# Side-chain swaps in a nanobody against a Paenibacillus DUF2945 protein

The target is a DUF2945 domain-containing protein from Paenibacillus, possibly one domain of it.

Target sequence: MSKFKKGDAVQWTSQGQGRTTTKRGTVHIKVLAMRNPGHFLPEGTKKSHIKFDLRVAEFERFIIAVPRGGKSQIIDYYCPRPSLLQLVEEGDNQ

Starting nanobody, numbered sequentially rather than by an antibody scheme: QVQLVESGGGLVQVGGSLRLSCVVSGSISGGYTLGWYRQAPGKRREMVADIFPNGSTNYAGSVKGRFTISRDNAKKTSYLQMNNVKPEDTGVYYCRLLSDRLYWGQGTQVTVSS

Predicted structure:
């Protein structure tokens, strides 16, 4: 059973050089083990918007679509280690 | 506090069309993604479509070419135009908002009849 599915709201946090960065987006697609993730990106995705190496892995992964924010029309695509992904918590919407 | 109110659900014949609306109220800082998700009895809630702050869209394969999501940022509203509906489209349709948190509406029933 895959941990995540298309549309899931996910986030992950990384630390580097004394900084903590949290990114948040939606699962675009699951990439099965040994499949090239470049084949699953939206048609016409620019290389500068791909924020991970396009190499195969021996485990399934998830491509995450992350809007840059503001008025930008750019969607960046990430593929973090699956173990780093957490579902986004629900807000209180009384 | 954030509230999402869906409308436009109901009974629709196979092959017909229906338009759902979701109005967002409350304060949300920054950009947010709006989406439509559905749940049929006995199944998990599944993605139908997302529309990102920049207007880009993402669709489930089962609805691509038949459904269109759009948004009106001035009215804080998202729309789902459902065309050529099929029996498998029957379910409760939920509006979803993703910001720093995830918010759901109460849902609107869509029933596709022959």
């Amino acid at each position: 059973m895959s941990k995540f599915k298309k549309g899931d709201a996910v986030q992950w946090t990384s630390q580097g050089q004394g900084r903590t960065t949290t990114k948040r987006g939606t699962v675009h697609i699951k990439v099965l083990a040994m499949r090239n993730p470049g084949h699953f990106l939206p048609e016409g995705t620019k290389k500068s918007h791909i924020k991970f190496d396009l190499r195969v892995a021996e485990f399934e992964r998830f491509i995450i679509a992350v809007p840059r924010g503001g008025k930008s029309q750019i969607i960046d695509y990430y593929c973090p280690r699956p173990s780093l992904l957490q579902l986004v918590e629900e807000g209180d919407n009384q | 506090q954030v509230q999402l109110v869906e409308s436009g659900g109901g009974l629709v014949q196979v092959g017909g069309s229906l338009r759902l609306s979701c109005v967002v109220s409350g304060s949300i800082s920054g950009g947010y993604t709006l989406g439509w998700y559905r749940q049929a009895p006995g199944k998990r809630r599944e993605m139908v479509a997302d529309i990102f702050p920049n207007g880009s869209t993402n669709y489930a394969g089962s609805v691509k070419g038949r459904f269109t999501i759009s948004r009106d940022n001035a009215k804080k509203t998202s729309y789902l135009q459902m065309n050529n509906v099929k029996p498998e489209d029957t379910g409760v349709y939920y509006c979803r908002l993703l910001s720093d948190r995830l918010y759901w509406g109460q849902g609107t029933q869509v029933t596709v009849s022959s």

All structures and binding effects described here come from prediction, not from laboratory measurement.

## Proline in place of Arg96

Q: What does proline in place of the binder's Arg96, in CDR3, do?

A: The variant is predicted to bind far worse, with no reliable pose. Arginine hydrogen-bonds to the backbone of target Gly7, which proline cannot do, and the ring may also distort the binder's backbone. Only improvements are carried forward, so the parent sequence, the best so far, remains the starting design.

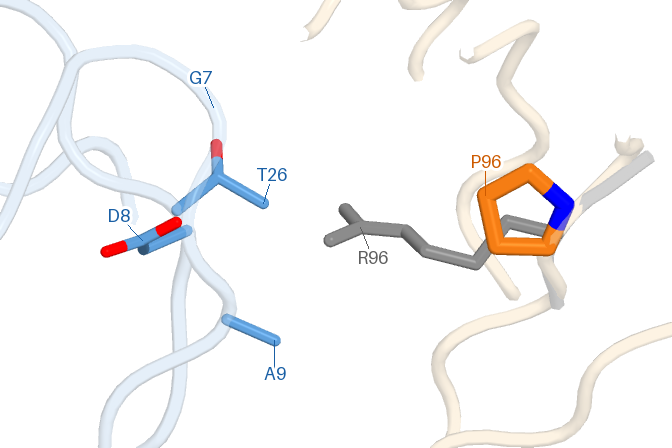
Proline in place of Arg96 near target Gly7 and Ala9, with the old side chain gray, the new one orange and target residues blue. In every panel, a dashed line is a polar contact in that particular model; the discussion ignores those that don't recur across predictions.

## Tryptophan in place of Leu98

Q: How does tryptophan in place of Leu98, also in CDR3, fare?

A: Predicted binding is much worse. Leucine nestles against target Ala9, Arg24 and Val88, whereas the variant finds no dependable pose. The double ring is probably too large for this patch.

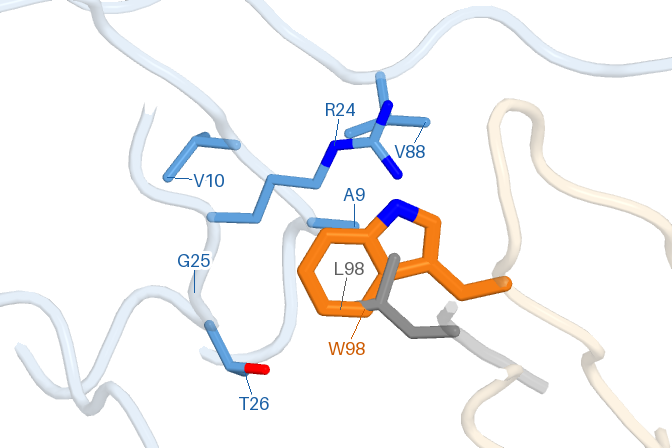
Tryptophan in place of Leu98 near target Ala9, Arg24 and Val88.

## Histidine in place of Leu102

Q: What follows from histidine in place of CDR3's Leu102?

A: It is predicted to bind worse. Leucine touches target Ala9 while its backbone pairs with Glu89 and Gly91. Histidine reaches further, to target Val10, Arg24, Gly25 and Val88, but the pose shifts and the backbone pairs with Asp92 instead. Binder Arg96 also loses its bond to target Gly7. The added contacts apparently cannot compensate for the original arrangement.

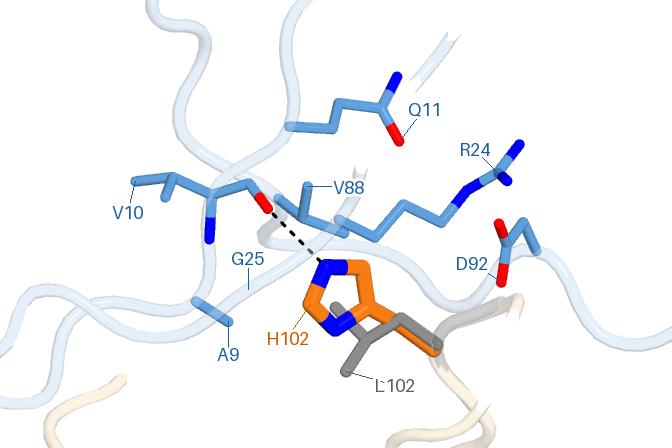
Histidine in place of Leu102 near target Ala9, Val10 and Asp92, with the old binder laid onto the new pose.

## Phenylalanine in place of Pro53, leucine in place of Tyr59, tryptophan in place of Tyr103

Q: What if CDR2 takes phenylalanine in place of Pro53 and leucine in place of Tyr59, and CDR3 takes tryptophan in place of Tyr103?

A: Predicted binding is about the same. Position 53 loses target Pro67, position 59 loses its backbone hydrogen bond to target Lys6, and position 103 keeps target Gly91 but not Asp92 or Asn93. Binder Leu102 gains target Val88. The lost contacts may be dispensable, though effects could cancel. None of these swaps is kept.

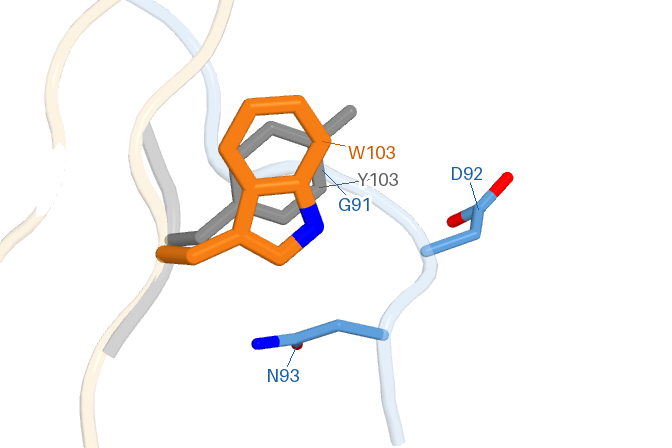
Tryptophan in place of Tyr103 beside target Gly91, Asp92 and Asn93.

## Leucine in place of Asp50

Q: Does leucine in place of Asp50, in CDR2, change anything?

A: The variant is predicted to bind about as well, and the parent sequence stays. Aspartate only grazes target Gly7 and Thr26, while leucine rests against Thr26. Binder Arg96 moves its hydrogen bond from target Gly7 to the Val88 backbone, and binder Leu98 leaves target Ala9. Gains and losses seem to balance.

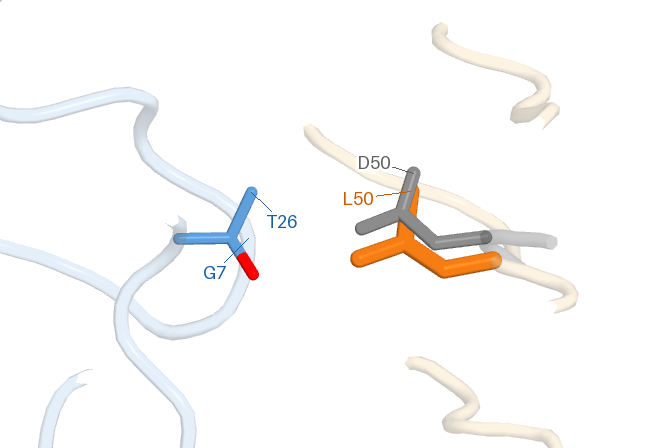
Leucine in place of Asp50 near target Gly7 and Thr26.

## Aspartate in place of Ser99

Q: Ser99 lies in CDR3. What does aspartate in its place do?

A: Predicted binding becomes far worse, and no convincing pose emerges. Serine only brushes target Arg24, so lost contacts do not explain this. An acid might suit that arginine, but target Glu89 and Glu90 are also nearby and may repel it.

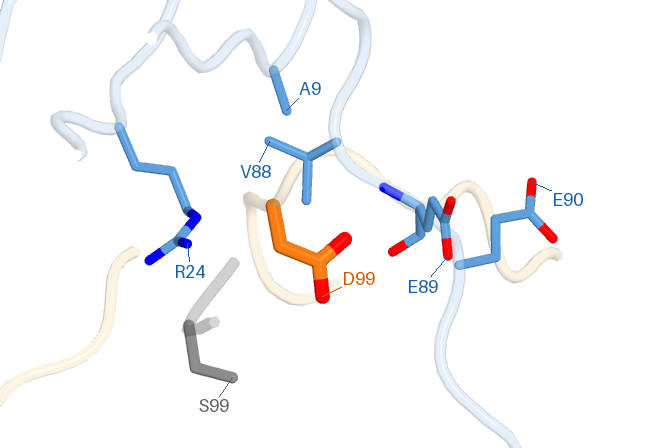
Aspartate in place of Ser99 near target Arg24, Glu89 and Glu90, laid onto the earlier design's pose.

## Glutamine in place of Arg101

Q: And glutamine in place of Arg101, further along CDR3?

A: This variant is predicted to bind worse. Arginine lies along target Glu89, Glu90 and Gly91, but glutamine hardly reaches Gly91. A long, positive side chain probably suits this acidic loop better.

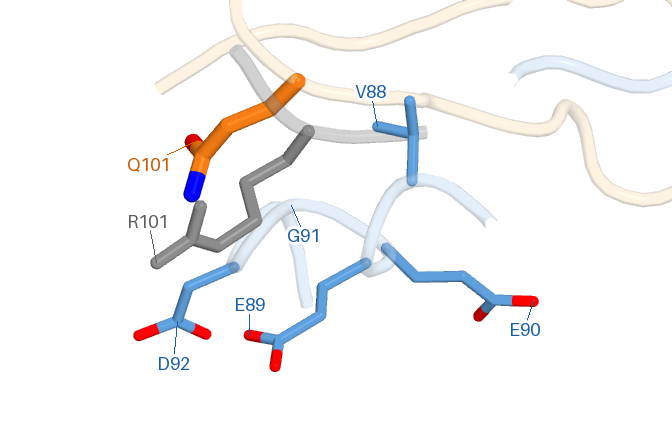
Glutamine in place of Arg101 beside target Glu89, Glu90 and Gly91.

## Lysine in place of Arg96, threonine in place of Leu98, proline in place of Leu102

Q: What happens in CDR3 with lysine in place of Arg96, threonine in place of Leu98 and proline in place of Leu102?

A: Together they are predicted to bind far worse, leaving the pose uncertain. The original residues engage target Gly7, Ala9, Arg24, Val88, Glu89 and Gly91. Proline lacks the amide hydrogen used in backbone pairing, but no single swap can be blamed.

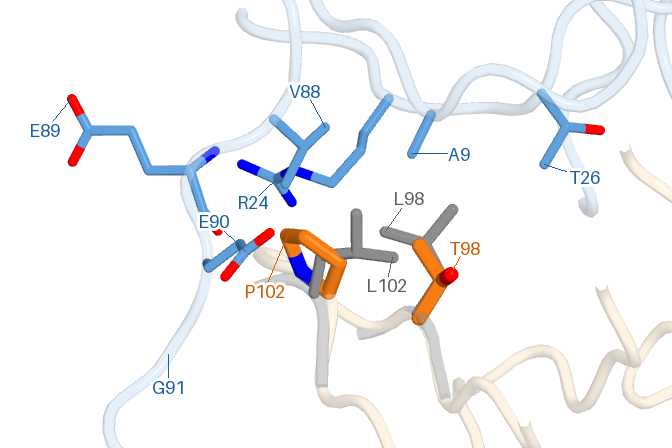
Proline in place of Leu102 and threonine in place of Leu98 near target Ala9, Val88 and Glu89, laid onto the earlier design's pose.

## Leucine in place of Arg96

Q: How does leucine in place of Arg96 compare with the parent sequence?

A: It is predicted to bind much worse, without a trustworthy pose. Like proline, leucine has no side-chain donor for the backbone of target Gly7. Since leucine is far less restrictive than proline, arginine's reach and polar tip seem to matter in themselves.

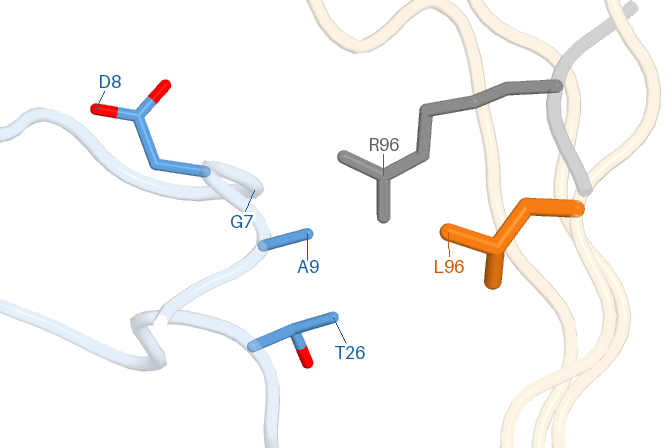
Leucine in place of Arg96 near target Gly7 and Asp8.

## Valine in place of Phe52

Q: What comes of valine in place of Phe52, in CDR2?

A: The prediction is far worse binding, with no settled pose. Phenylalanine covers target Pro67 and Ile75. Valine is also hydrophobic, but is probably too short to span them.

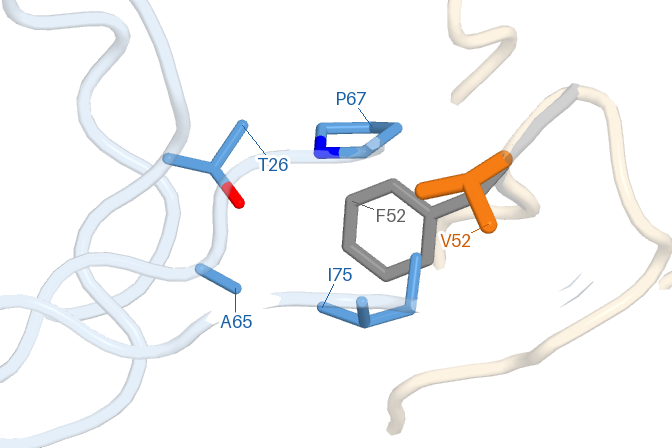
Valine in place of Phe52 near target Pro67 and Ile75, laid onto the earlier design's pose.

## Glutamate in place of Ser56

Q: What about glutamate in place of CDR2's Ser56?

A: Predicted binding is worse. Serine skims target Gln73 and Ile75, while glutamate hydrogen-bonds to target Tyr77. However, binder Tyr37 loses its close fit against target Gly7, and binder Arg101 loses target Glu90. These losses may outweigh the new bond.

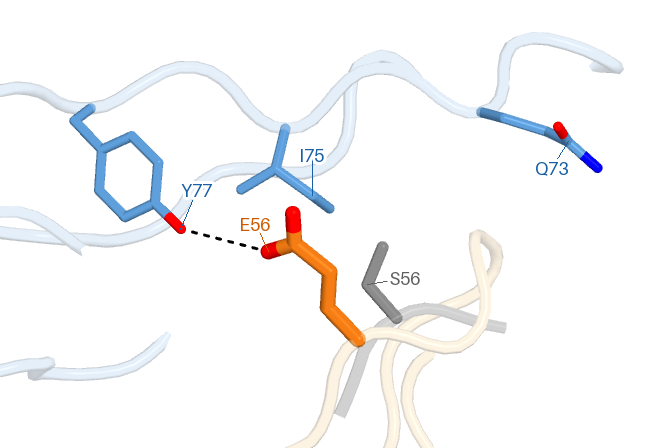
Glutamate in place of Ser56 near target Gln73, Ile75 and Tyr77.

## Asparagine in place of Asp50

Q: What does the neutral amide asparagine do in place of Asp50?

A: The variant is predicted to bind worse. Both residues only graze target Gly7 and Thr26, and lost charge alone is a poor explanation because leucine is tolerated. Rearrangement may be responsible: binder Arg96 and Leu98 gain target Thr26, while target Gln73, Val88 and Glu90 lose packing contacts.

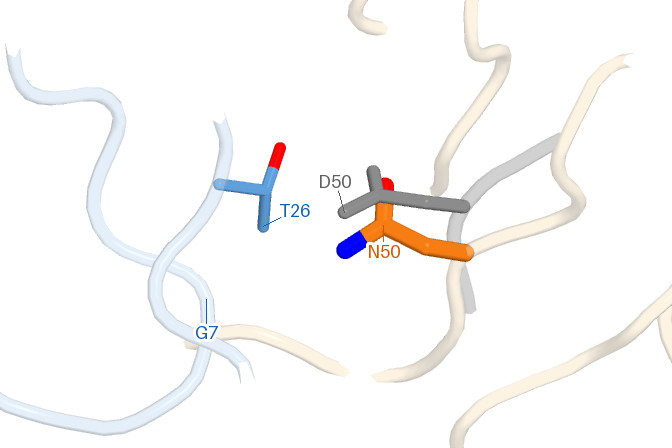
Asparagine in place of Asp50 near target Gly7 and Thr26.

## Phenylalanine in place of Leu102

Q: How does phenylalanine in place of Leu102 turn out?

A: It is predicted to bind far worse, and its placement is unresolved. Taken with histidine, this suggests that an aromatic ring fits poorly against target Ala9 while the backbone pairs with Glu89 and Gly91.

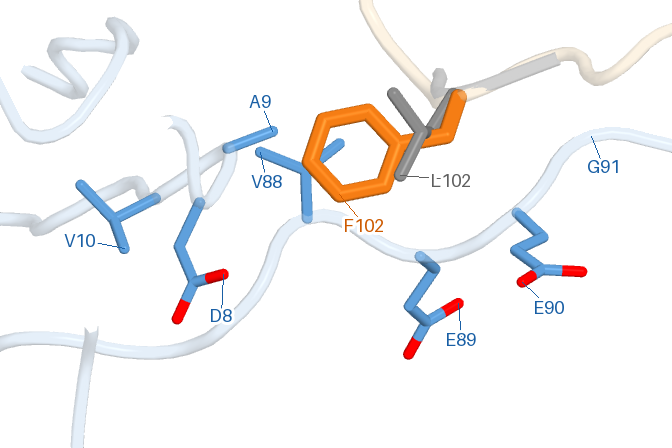
Phenylalanine in place of Leu102 near target Ala9, Glu89 and Gly91, laid onto the earlier design's pose.

## Phenylalanine in place of Tyr32 and Leu98, serine in place of Arg101

Q: What results from phenylalanine in place of both Tyr32 (CDR1) and Leu98, with serine in place of Arg101?

A: The combination is predicted to bind worse. Position 32 makes no lasting target contact either way. Phe98 keeps leucine's contacts and adds target Gly25, while Ser101 has little hold on the acidic loop. Losing arginine is a plausible cost, as with glutamine, but this variant does not isolate it.

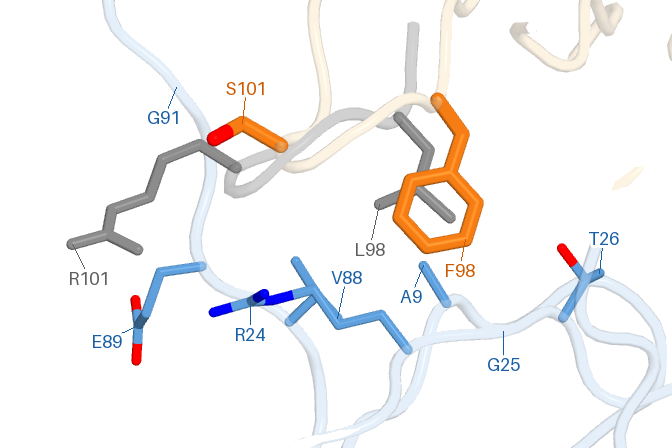
Phenylalanine in place of Leu98 and serine in place of Arg101 near target Arg24, Val88 and Glu89.

## Tryptophan in place of Tyr103

Q: What does tryptophan in place of Tyr103 do alone?

A: Predicted binding is essentially unchanged, and the swap is not kept. Tryptophan retains target Gly91 and Asp92 but loses Asn93. This stretch of the target's tail seems to accept either ring.

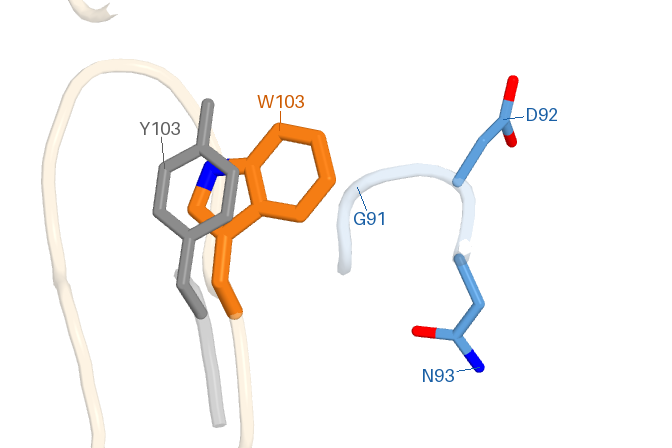
Tryptophan in place of Tyr103 beside target Gly91, Asp92 and Asn93.

## Aspartate in place of Leu98

Q: What is the effect of aspartate in place of Leu98?

A: Much worse binding is predicted, with no credible pose. Although target Arg24 is close, aspartate would put a charge against nonpolar Ala9 and Val88. Alongside tryptophan, this suggests a need for a medium-sized hydrophobic residue.

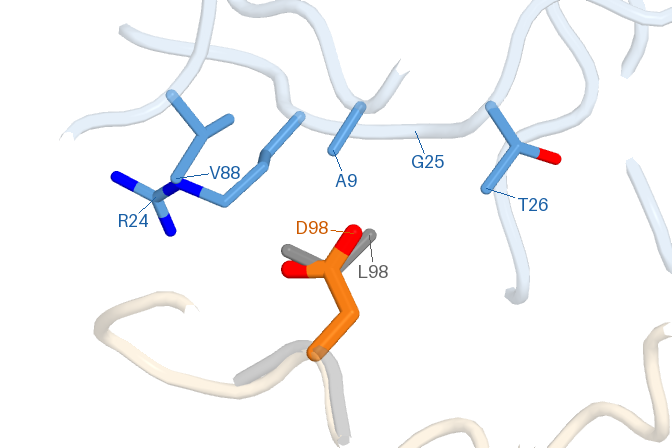
Aspartate in place of Leu98 near target Ala9, Arg24 and Val88, laid onto the earlier design's pose.

## Tryptophan in place of Phe52

Q: How does tryptophan in place of Phe52 do?

A: It is predicted to bind far worse. Tryptophan keeps target Ile75 and trades Pro67 for Thr26 and Ala65. The pose shifts, and binder Leu98 loses target Ala9 and Val88. With valine also faring poorly, phenylalanine's size and shape appear well matched here.

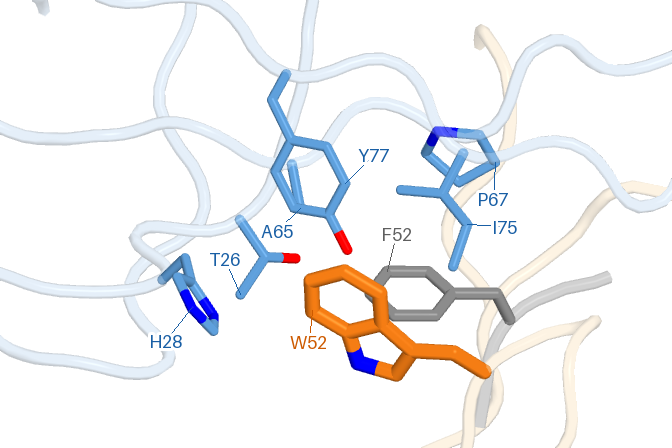
Tryptophan in place of Phe52 near target Thr26, Ala65, Pro67 and Ile75.

## Aspartate in place of Asn58

Q: What happens with aspartate in place of Asn58, in CDR2?

A: The variant is predicted to bind better and becomes the parent sequence. Asparagine scarcely meets target Lys6 and His28. Aspartate forms a salt bridge with the lysine and a hydrogen bond with the histidine, probably because it supplies complementary charge without extra bulk. Binder Asp100 also gains a backbone hydrogen bond to target Arg24.

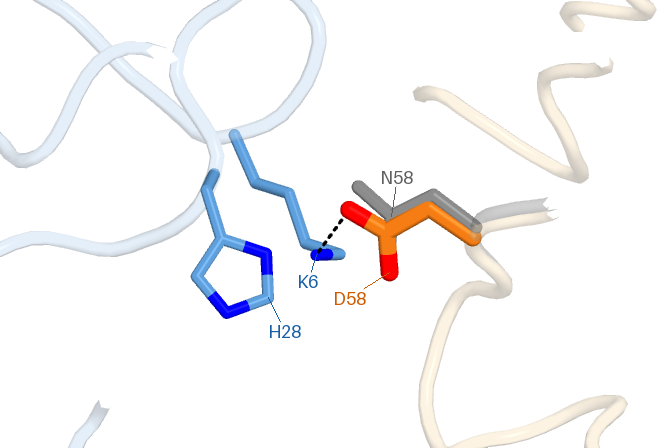
Aspartate in place of Asn58 near target Lys6 and His28.

## Proline in place of Gly31, isoleucine in place of Pro53, arginine in place of Asp100

Q: With Asp58 present, what do proline in place of Gly31 (CDR1), isoleucine in place of Pro53 (CDR2) and arginine in place of Asp100 (CDR3) do?

A: The set is predicted to bind better, and all three are kept. Pro31 touches target Gly69, where glycine had no stable contact. Ile53 meets target Gln73 instead of Pro67. Arg100 keeps the backbone bond to target Arg24 and also lies against it, despite their like charges. Binder Phe52 loses target Pro67, and binder Asn54 loses target Ile75. The new packing may explain the gain, but no single swap can be credited.

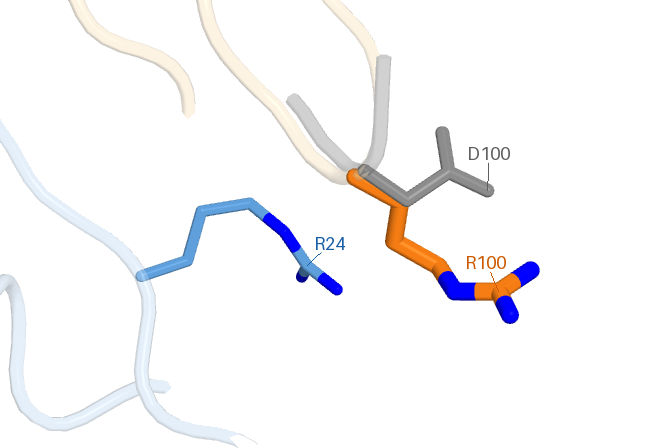
Arginine in place of Asp100 beside target Arg24.

## The final design

The best design carries Pro31, Ile53, Asp58 and Arg100. It is predicted to bind far better than the starting nanobody, with a confidently modelled interface.

Final sequence: QVQLVESGGGLVQVGGSLRLSCVVSGSISGPYTLGWYRQAPGKRREMVADIFINGSTDYAGSVKGRFTISRDNAKKTSYLQMNNVKPEDTGVYYCRLLSRRLYWGQGTQVTVSS

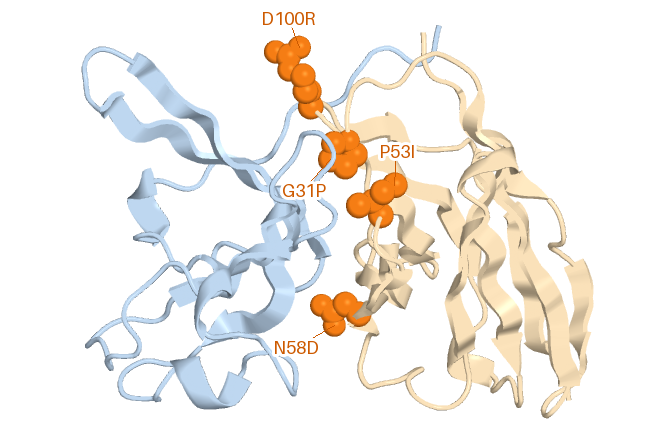
The final complex, with the target pale blue, the binder pale orange and side chains that differ from the start as orange spheres.

## What this target wants from a binder

In CDR3, the predictions favor Arg96 as a long hydrogen-bond donor to target Gly7, and leucines at 98 and 102 against the patch around target Ala9. They favor Arg101 along the target's acidic loop, with position 102 pairing backbone to backbone with Glu89 and Gly91. Position 103 accepts tyrosine or tryptophan.

In CDR2, they favor Phe52 against target Ile75 and Asp58 beside target Lys6 and His28. Pro31, Ile53 and Arg100 are supported only as a set. Framework Tyr37, Met47 and Trp104 also contact the target, but are untested.

The predictions argue against nonpolar residues at 96, tryptophan at 52 or 98, valine at 52, aromatic rings at 102, shorter neutral residues at 101, asparagine at 50, and acids at 56, 98 or 99. A new contact is no guarantee of better predicted binding, especially when existing ones are displaced.